# Side-chain choices in a minibinder against PhoU

The target was the phosphate transport system regulatory protein PhoU from Eubacteriales.

Target sequence: MRNLEPHEGGSGSLLEIVDMMCSAVEAMAGVVRKQAILIEQAEIAGAVFDDDLSEARKQLETDLDKIEYKMRRL

Starting binder sequence: IPEQIAEIENELEDIIDFLARLKRRFPVARRHLRILVRLTIRVIDNLPRLVAKAPISRRTRRAFQRELRRLKRKARRLL

Co-folded model of the target and the binder:
């Protein structure tokens, strides 16, 4: 049986590029979530972190969400 | 805590290696890949403060900080 379905070079390549980039964004988001857990664990153990770290982490989460949203709409 | 930090550093290297492969495979996407590389560097840059205050030995802390500097240099080469 011959496969007669079209295989799109442009659309297929764009879709593959978007999928791979979103995978990288999701991996980065996973690391940021692990950072948040480690910060909490370190605070329980007596570490004190300033607000700059919390703000940087939250801004990074926002930026990752924005880029993933834009990529998924392509 | 030290095992989780090591895990994060390994995951960051995997991400950097993945982005390097994307850059080689899809040079047309170079602008978007630079955005992702800069985001990865921002993730790396949040870790020195965490490592500095984590309840780990001084030797372990120095090893983690050295690895973070290496990872940042590796990521910068993709820009």
């Amino acid at each position: 049986m011959r496969n007669l379905e079209p295989h799109e070079g442009g659309s297929g390549s764009l879709l593959e590029i978007v999928d791979m980039m979103c995978s990288a964004v999701e991996a980065m988001a996973g690391v940021v979530r692990k950072q948040a857990i480690l910060i909490e664990q370190a605070e329980i153990a007596g570490a004190v972190f300033d607000d700059d770290l919390s703000e940087a982490r939250k801004q990074l989460e926002t930026d990752l969400d924005k880029i993933e949203y834009k990529m998924r709409r392509l | 805590i030290p095992e989780q930090i090591a895990e994060i550093e390994n995951e960051l290297e995997d991400i950097i290696d993945f982005l390097a492969r994307l850059k080689r495979r899809f040079p047309v996407a170079r602008r978007h890949l630079r955005i992702l590389v800069r985001l990865t560097i921002r993730v790396i840059d949040n870790l020195p403060r965490l490592v500095a205050k984590a309840p780990i030995s001084r030797r372990t802390r120095r090893a983690f900080q050295r690895e973070l500097r290496r990872l940042k240099r590796k990521a910068r080469r993709l820009l």

All structures and binding outcomes described here were computed, and none was measured.

## Contacts along the two binder helices

R49N ranked about level with the starting design, which remained the running best. In binder helix 2, R49 had rested against target L53, whereas the shorter asparagine only grazed target F49 and L53. The arginine's packing therefore seemed to contribute little.

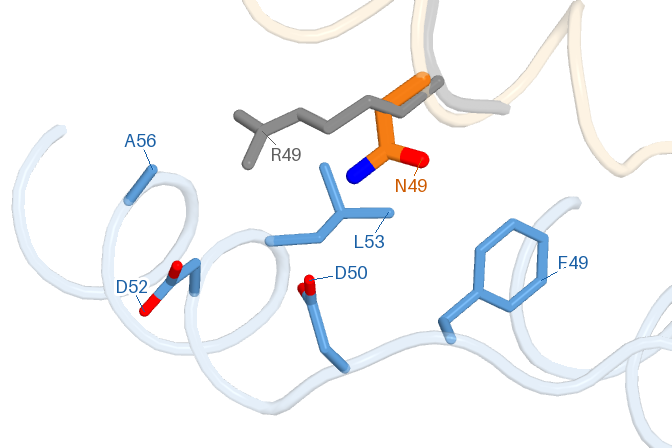
R49N, with the old side chain in gray, the new one in orange and target residues, including F49 and L53, in blue. Here and below, any dashes link polar atoms that lie close in one sampled model; the text follows the consensus of the predictions, so the two can differ.

I15V ranked lower and was dropped. From helix 1, I15 had packed against target A27 and M28, but valine, one carbon smaller, scarcely reached either. This hydrophobic patch apparently needed the full length of isoleucine.

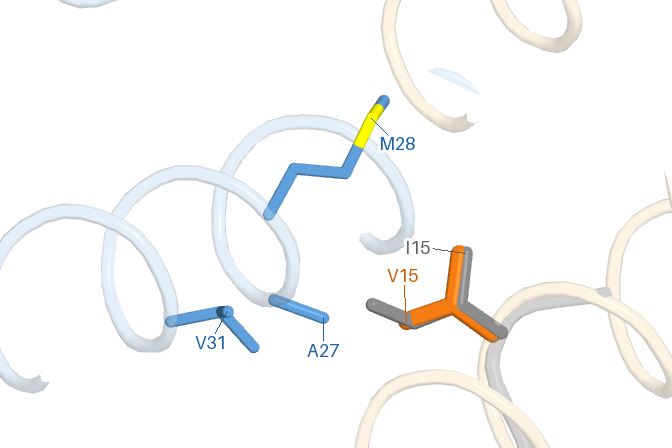
I15V beside target A27, M28 and V31.

The double mutation E11A/I15A was expected to reduce affinity sharply. It removed binder E11's salt bridge to target K34 along with the side chain that covered target A27 and M28, and the binder could no longer be placed reliably. Helix 1 probably lost too much support, though each mutation's share was unknown.

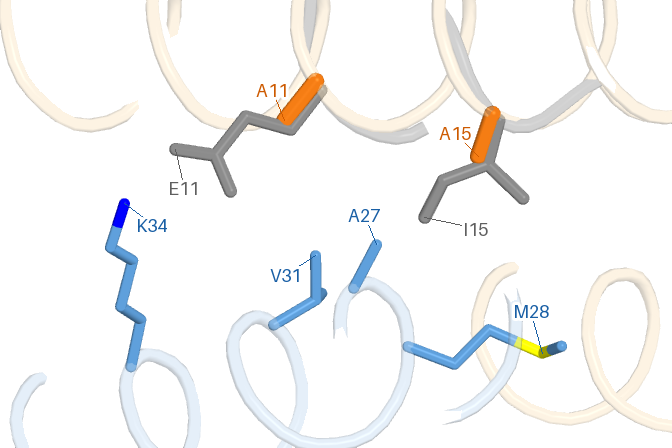
E11A/I15A laid onto the earlier design's pose, near target A27, M28, V31 and K34.

R42Y ranked far below the running best. This helix 2 arginine had laid its aliphatic stem on target L60 and paired its charge with target D63. With tyrosine, no dependable binding arrangement emerged, plausibly because a rigid, neutral ring could not replace the salt bridge.

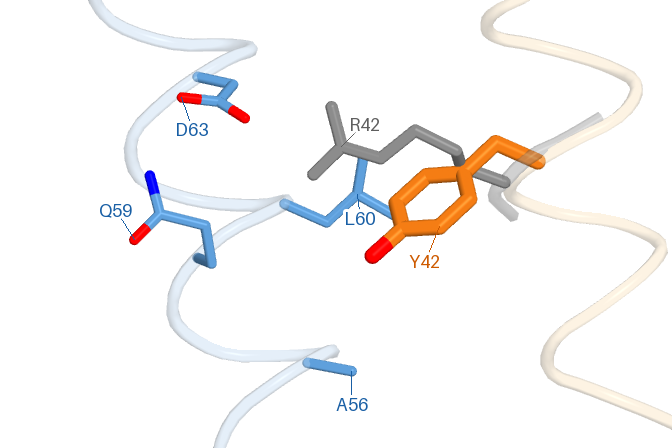
R42Y with target A56, Q59, L60 and D63.

## Around target L38 and L53

I1Y/K53I also ranked much lower. At the binder's N-terminus, tyrosine kept the contact with target L38 and hydrogen-bonded to its backbone, but left target Q41. In helix 2, isoleucine merely rested on target V48, where lysine had bonded to the V48 backbone and touched target F49. Binder V43 also lost target V32. Either mutation could have been responsible.

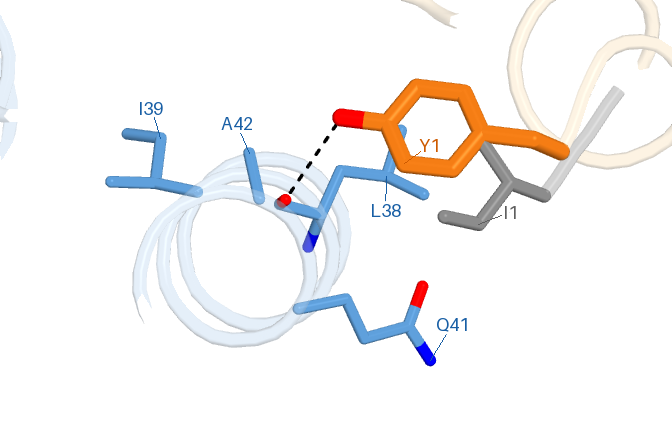
I1Y near target L38, I39, Q41 and A42.

I5F/T40I was expected to reduce affinity. Phenylalanine in helix 1 settled on target L38, which I5 had only brushed, while helix 2 position 40 stayed at the fringe of target M28. However, binder I1 lost target L38 and Q41, and binder I8 lost target Q35. The ring may have gained its contact at its neighbors' expense, although it was not tested alone.

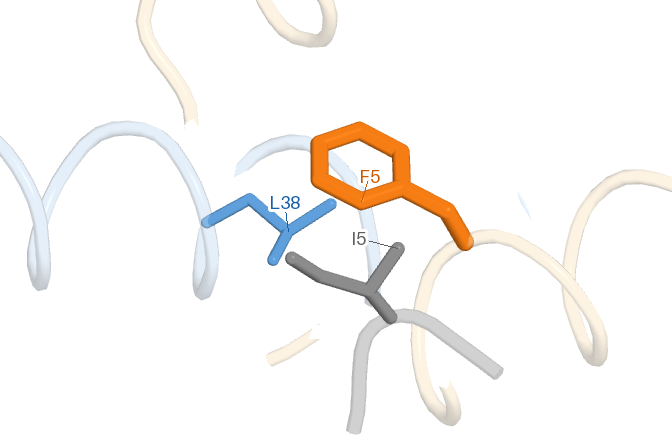
I5F next to target L38.

The variant I8W/K53L ranked lower. Binder I8 had sat against target K34, Q35 and L38, but tryptophan met target V18, M21, C22 and V25 in a different binding orientation. Leucine at binder position 53 lost the bond to target V48 and only skimmed target L14 and L74. These new contacts reflected a relocated binder, suggesting that the pair fitted the original site poorly.

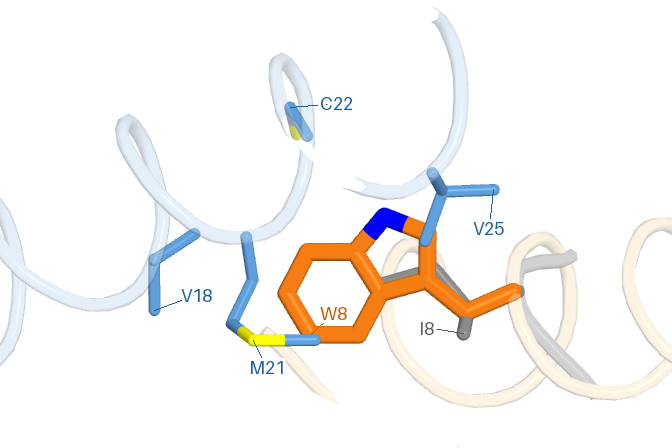
I8W with target V18, M21, C22 and V25, the old binder laid onto the new pose.

A large reduction in affinity was expected for N46K. In helix 2, N46 had leaned on target L53, and with lysine the complex had no trustworthy predicted geometry. One possible cause was the cost of bringing a positive charge near hydrophobic target L53 and positively charged target R57.

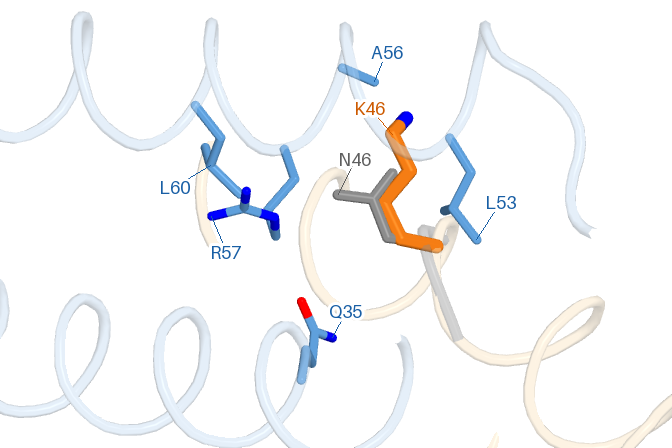
N46K among target Q35, L53, A56, R57 and L60.

## The methionine-rich face and its flanks

I8L/L19R ranked far lower, and the binder's position became uncertain. Both mutations lay in helix 1, where I8 had contacted target K34, Q35 and L38, and L19 had hardly reached target A24. Altered branching at position 8 or a charge beside a nonpolar surface might have been to blame, but the variant did not separate them.

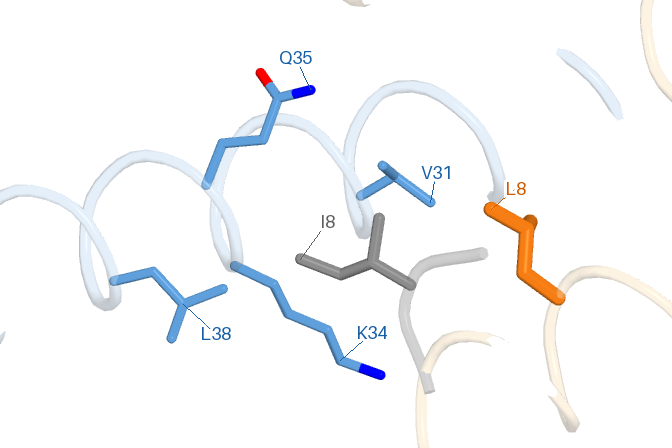
I8L laid onto the earlier design's pose, with target V31, K34, Q35 and L38.

L22F/L36A was expected to reduce affinity greatly. In helix 1, phenylalanine kept target M20 but exchanged M21 for I17. In helix 2, L36 had spanned target M21, M28 and M71, whereas alanine reached only M21. Binder A29 and H32 picked up target I17, while binder V43, N46 and K53 each lost a contact. An underfilled core, the larger ring or both may have shifted the helices.

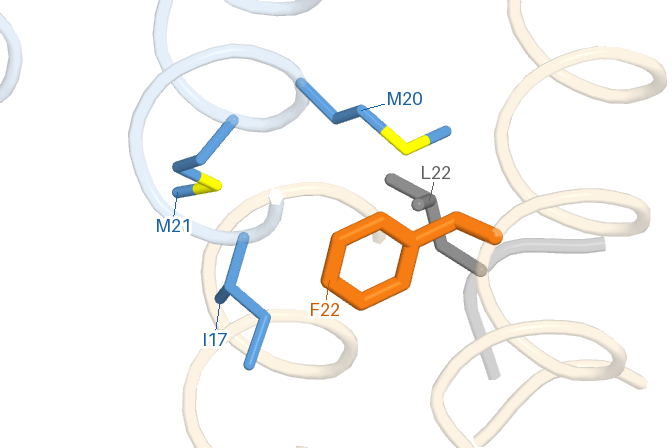
L22F beside target I17, M20 and M21.

L39T ranked far higher and replaced the starting design as the running best. Leucine at this helix 2 position had engaged target L64, and threonine reached target M28 and I67 as well. Nearby, binder H32 gained target M71 and L74, and binder I35 gained M71. The smaller, β-branched side chain may have let the helix sit closer to the target.

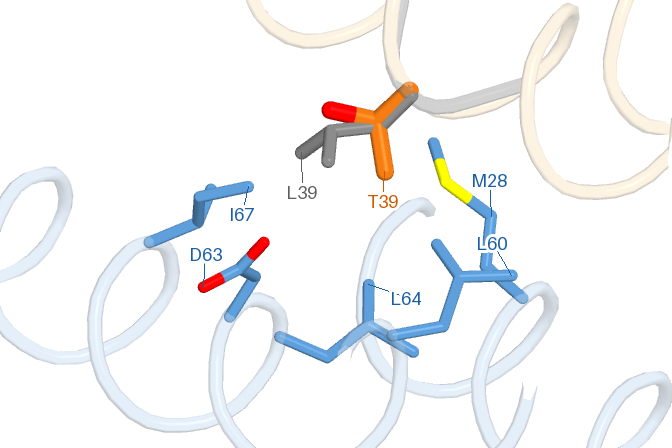
L39T with target M28, L60, D63, L64 and I67.

L50I was expected to enhance affinity and was carried forward with L39T. Further along helix 2, isoleucine kept target L38 and I39 but gave up Q35. Binder I5 gained target L38 and binder P55 gained target A45, while binder Q4 and I8 lost some packing. Since the residue changed shape without changing size, the benefit may have come from a subtle reseating of this end of the binder.

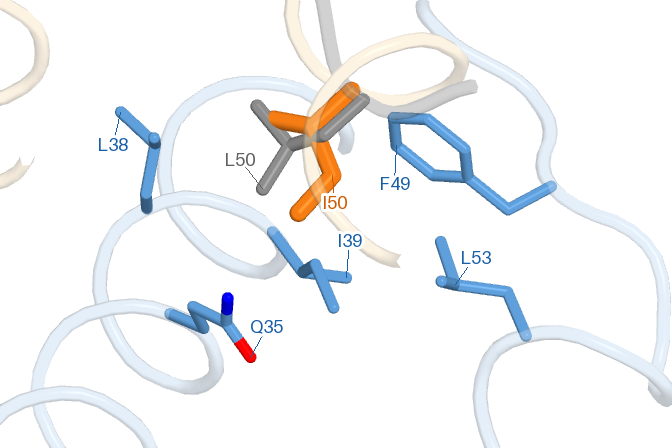
L50I among target Q35, L38, I39, F49 and L53.

Q4T left the ranking essentially unchanged and was not kept. Threonine in helix 1 packed against target L38, where glutamine had only grazed target L38 and Q41. Elsewhere, binder L22 lost target M21 and binder R49 lost a salt bridge to target D50, so small gains and losses may have cancelled.

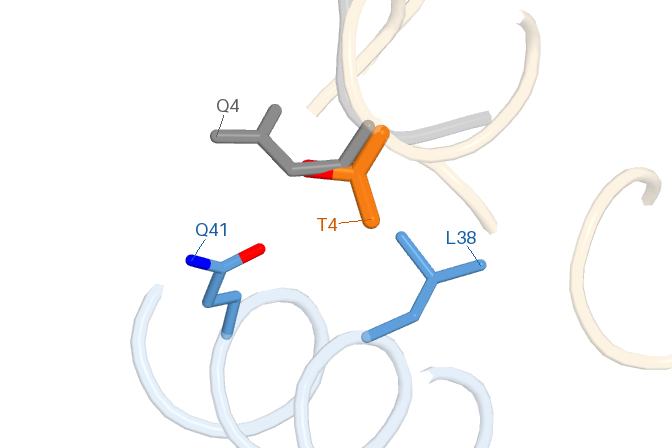
Q4T beside target L38 and Q41.

The reversion T39L ranked about the same as the running best, so threonine stayed. Leucine again contacted target L64 without M28 or I67, and binder H32 lost target M71 and L74. The contacts did not explain why undoing a large gain cost so little. Threonine's advantage might have depended on binder position 50, now isoleucine.

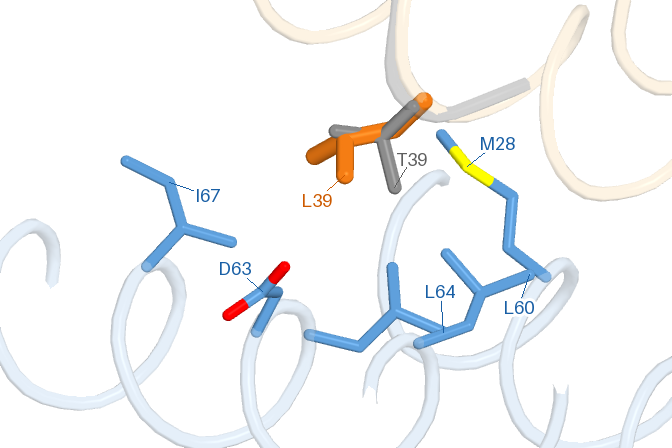
T39L with target M28, L60, D63, L64 and I67.

L36Y/N46M ranked far lower. Both helix 2 residues extended their reach: tyrosine kept target M21 and M71 and added V25 and I67, though it lost M28, while methionine added target A56 and R57 to L53. Binder L22, H32 and R49 lost contacts. A bulky ring with a hydroxyl may have suited the methionine cluster poorly, but this pair alone could not establish that.

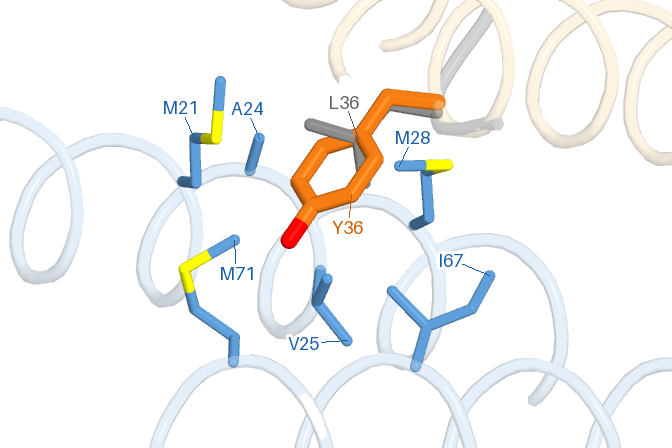
L36Y among target M21, A24, V25, M28, I67 and M71.

## The surface around target Q35

I1Y on its own was expected to reduce affinity. Tyrosine again bonded to the backbone of target L38 and gave up target Q41. Binder Q4 and I8 regained target L38, but binder I5 lost it and binder P55 left target A45. The new hydrogen bond apparently did not repay the disturbed packing around the N-terminus.

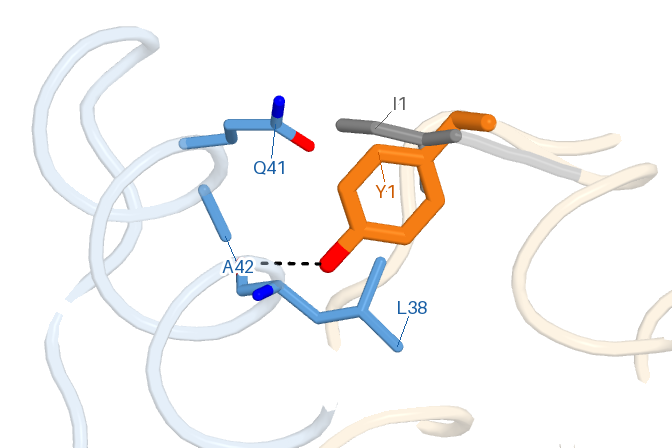
I1Y near target L38, Q41 and A42.

V43K fell far down the ranking. In helix 2, valine had nestled among target V31, V32 and L60, with a backbone hydrogen bond to target Q35. No reliable complex was predicted with lysine, probably because a long, charged side chain could not be buried in this compact hydrophobic site.

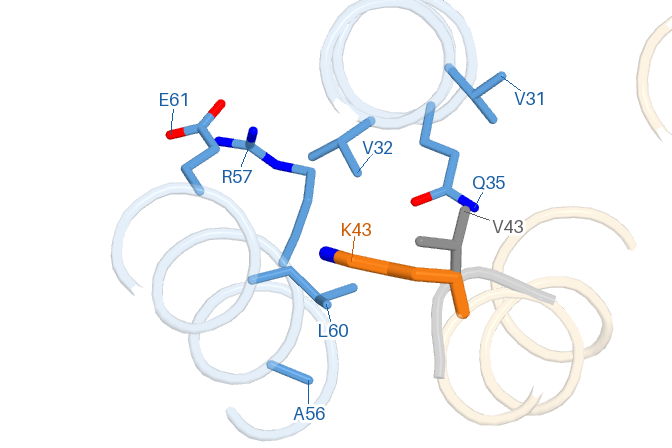
V43K laid onto the earlier design's pose, with target residues including V31, V32, Q35 and L60.

I8Q/P48G ranked higher and became the running best. Binder I8 had by then packed only against target K34, whereas glutamine touched target V31 and hydrogen-bonded to Q35. Binder Q4 also gained a hydrogen bond to target Q41, although binder L12, L22 and L47 lost contacts. Position 48 had no lasting contact with the target before or after, but removing proline might have relaxed helix 2. Neither mutation could be credited alone.

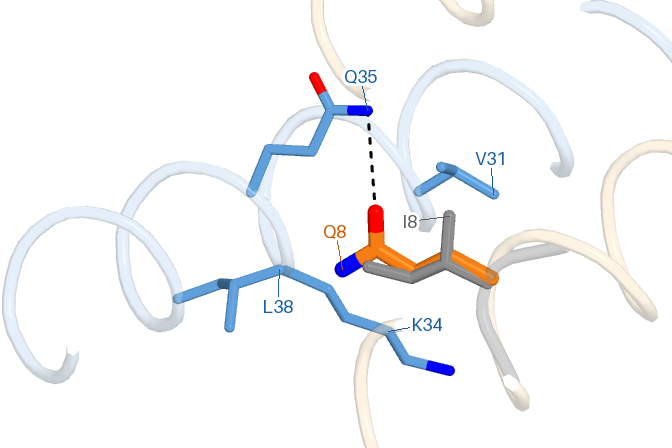
I8Q with target V31, K34, Q35 and L38.

N46M was expected to leave affinity about unchanged and was not adopted. Methionine traded target L53 for Q35, A56, R57 and L60, while binder V43 lost target L60, so the broader contact brought no evident benefit. This tolerance pointed to L36Y as the likelier problem in L36Y/N46M, although the background had changed.

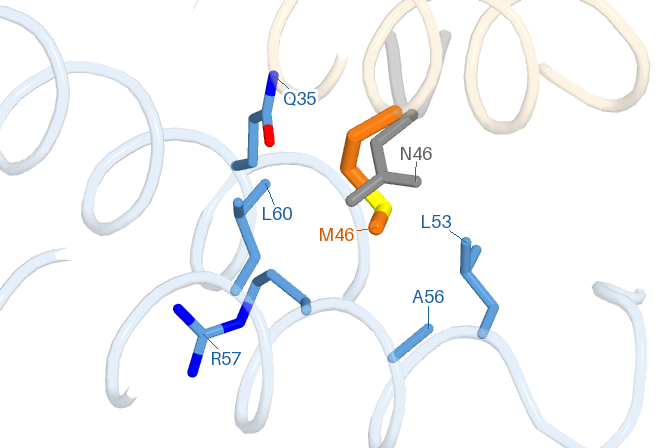
N46M among target Q35, L53, A56, R57 and L60.

## The interface as a whole

The best design overall carried I8Q/L39T/P48G/L50I. It ranked far above the start, and its interface was predicted with confidence.

Final binder sequence: IPEQIAEQENELEDIIDFLARLKRRFPVARRHLRILVRTTIRVIDNLGRIVAKAPISRRTRRAFQRELRRLKRKARRLL

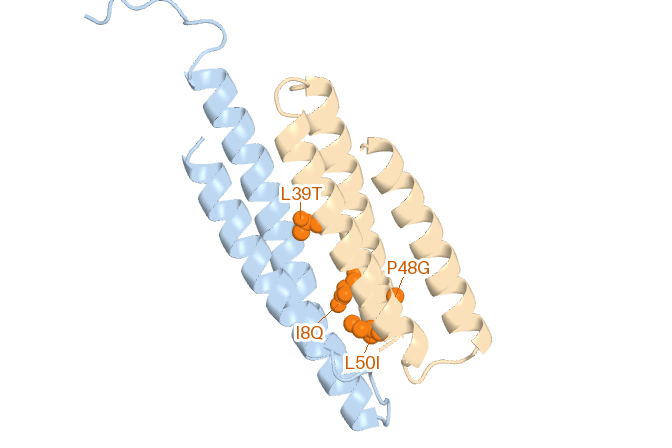
The final complex, with the target in pale blue, the binder in pale orange and side chains that differ from the start as orange spheres.

The predictions favored a closely fitted, mostly aliphatic core: binder I15 on target A27 and M28, binder L36 among target M21, M28 and M71, and a compact binder V43 against target V31, V32 and L60. Isoleucine was preferred to leucine at binder position 50, beside target L38 and I39. Threonine was favored at position 39, though leucine did about as well once I50 was present.

Around that core, the favored designs kept salt bridges from binder R42 to target D63 and from binder E11 to target K34. Glutamine at position 8, bonded to target Q35, was favored together with glycine at 48. Binder positions 4 and 49 tolerated the smaller polar residues tried, and position 46 accepted neutral asparagine or methionine.

The predictions argued against shortening binder I15, putting lysine at 43 or 46, and putting tyrosine at 1 or 42. Paired mutations also cautioned against resizing binder L36 or replacing binder K53 with a hydrophobic residue. Overall, they favored side chains matched to their sites in size and charge over those that simply touched more of the target.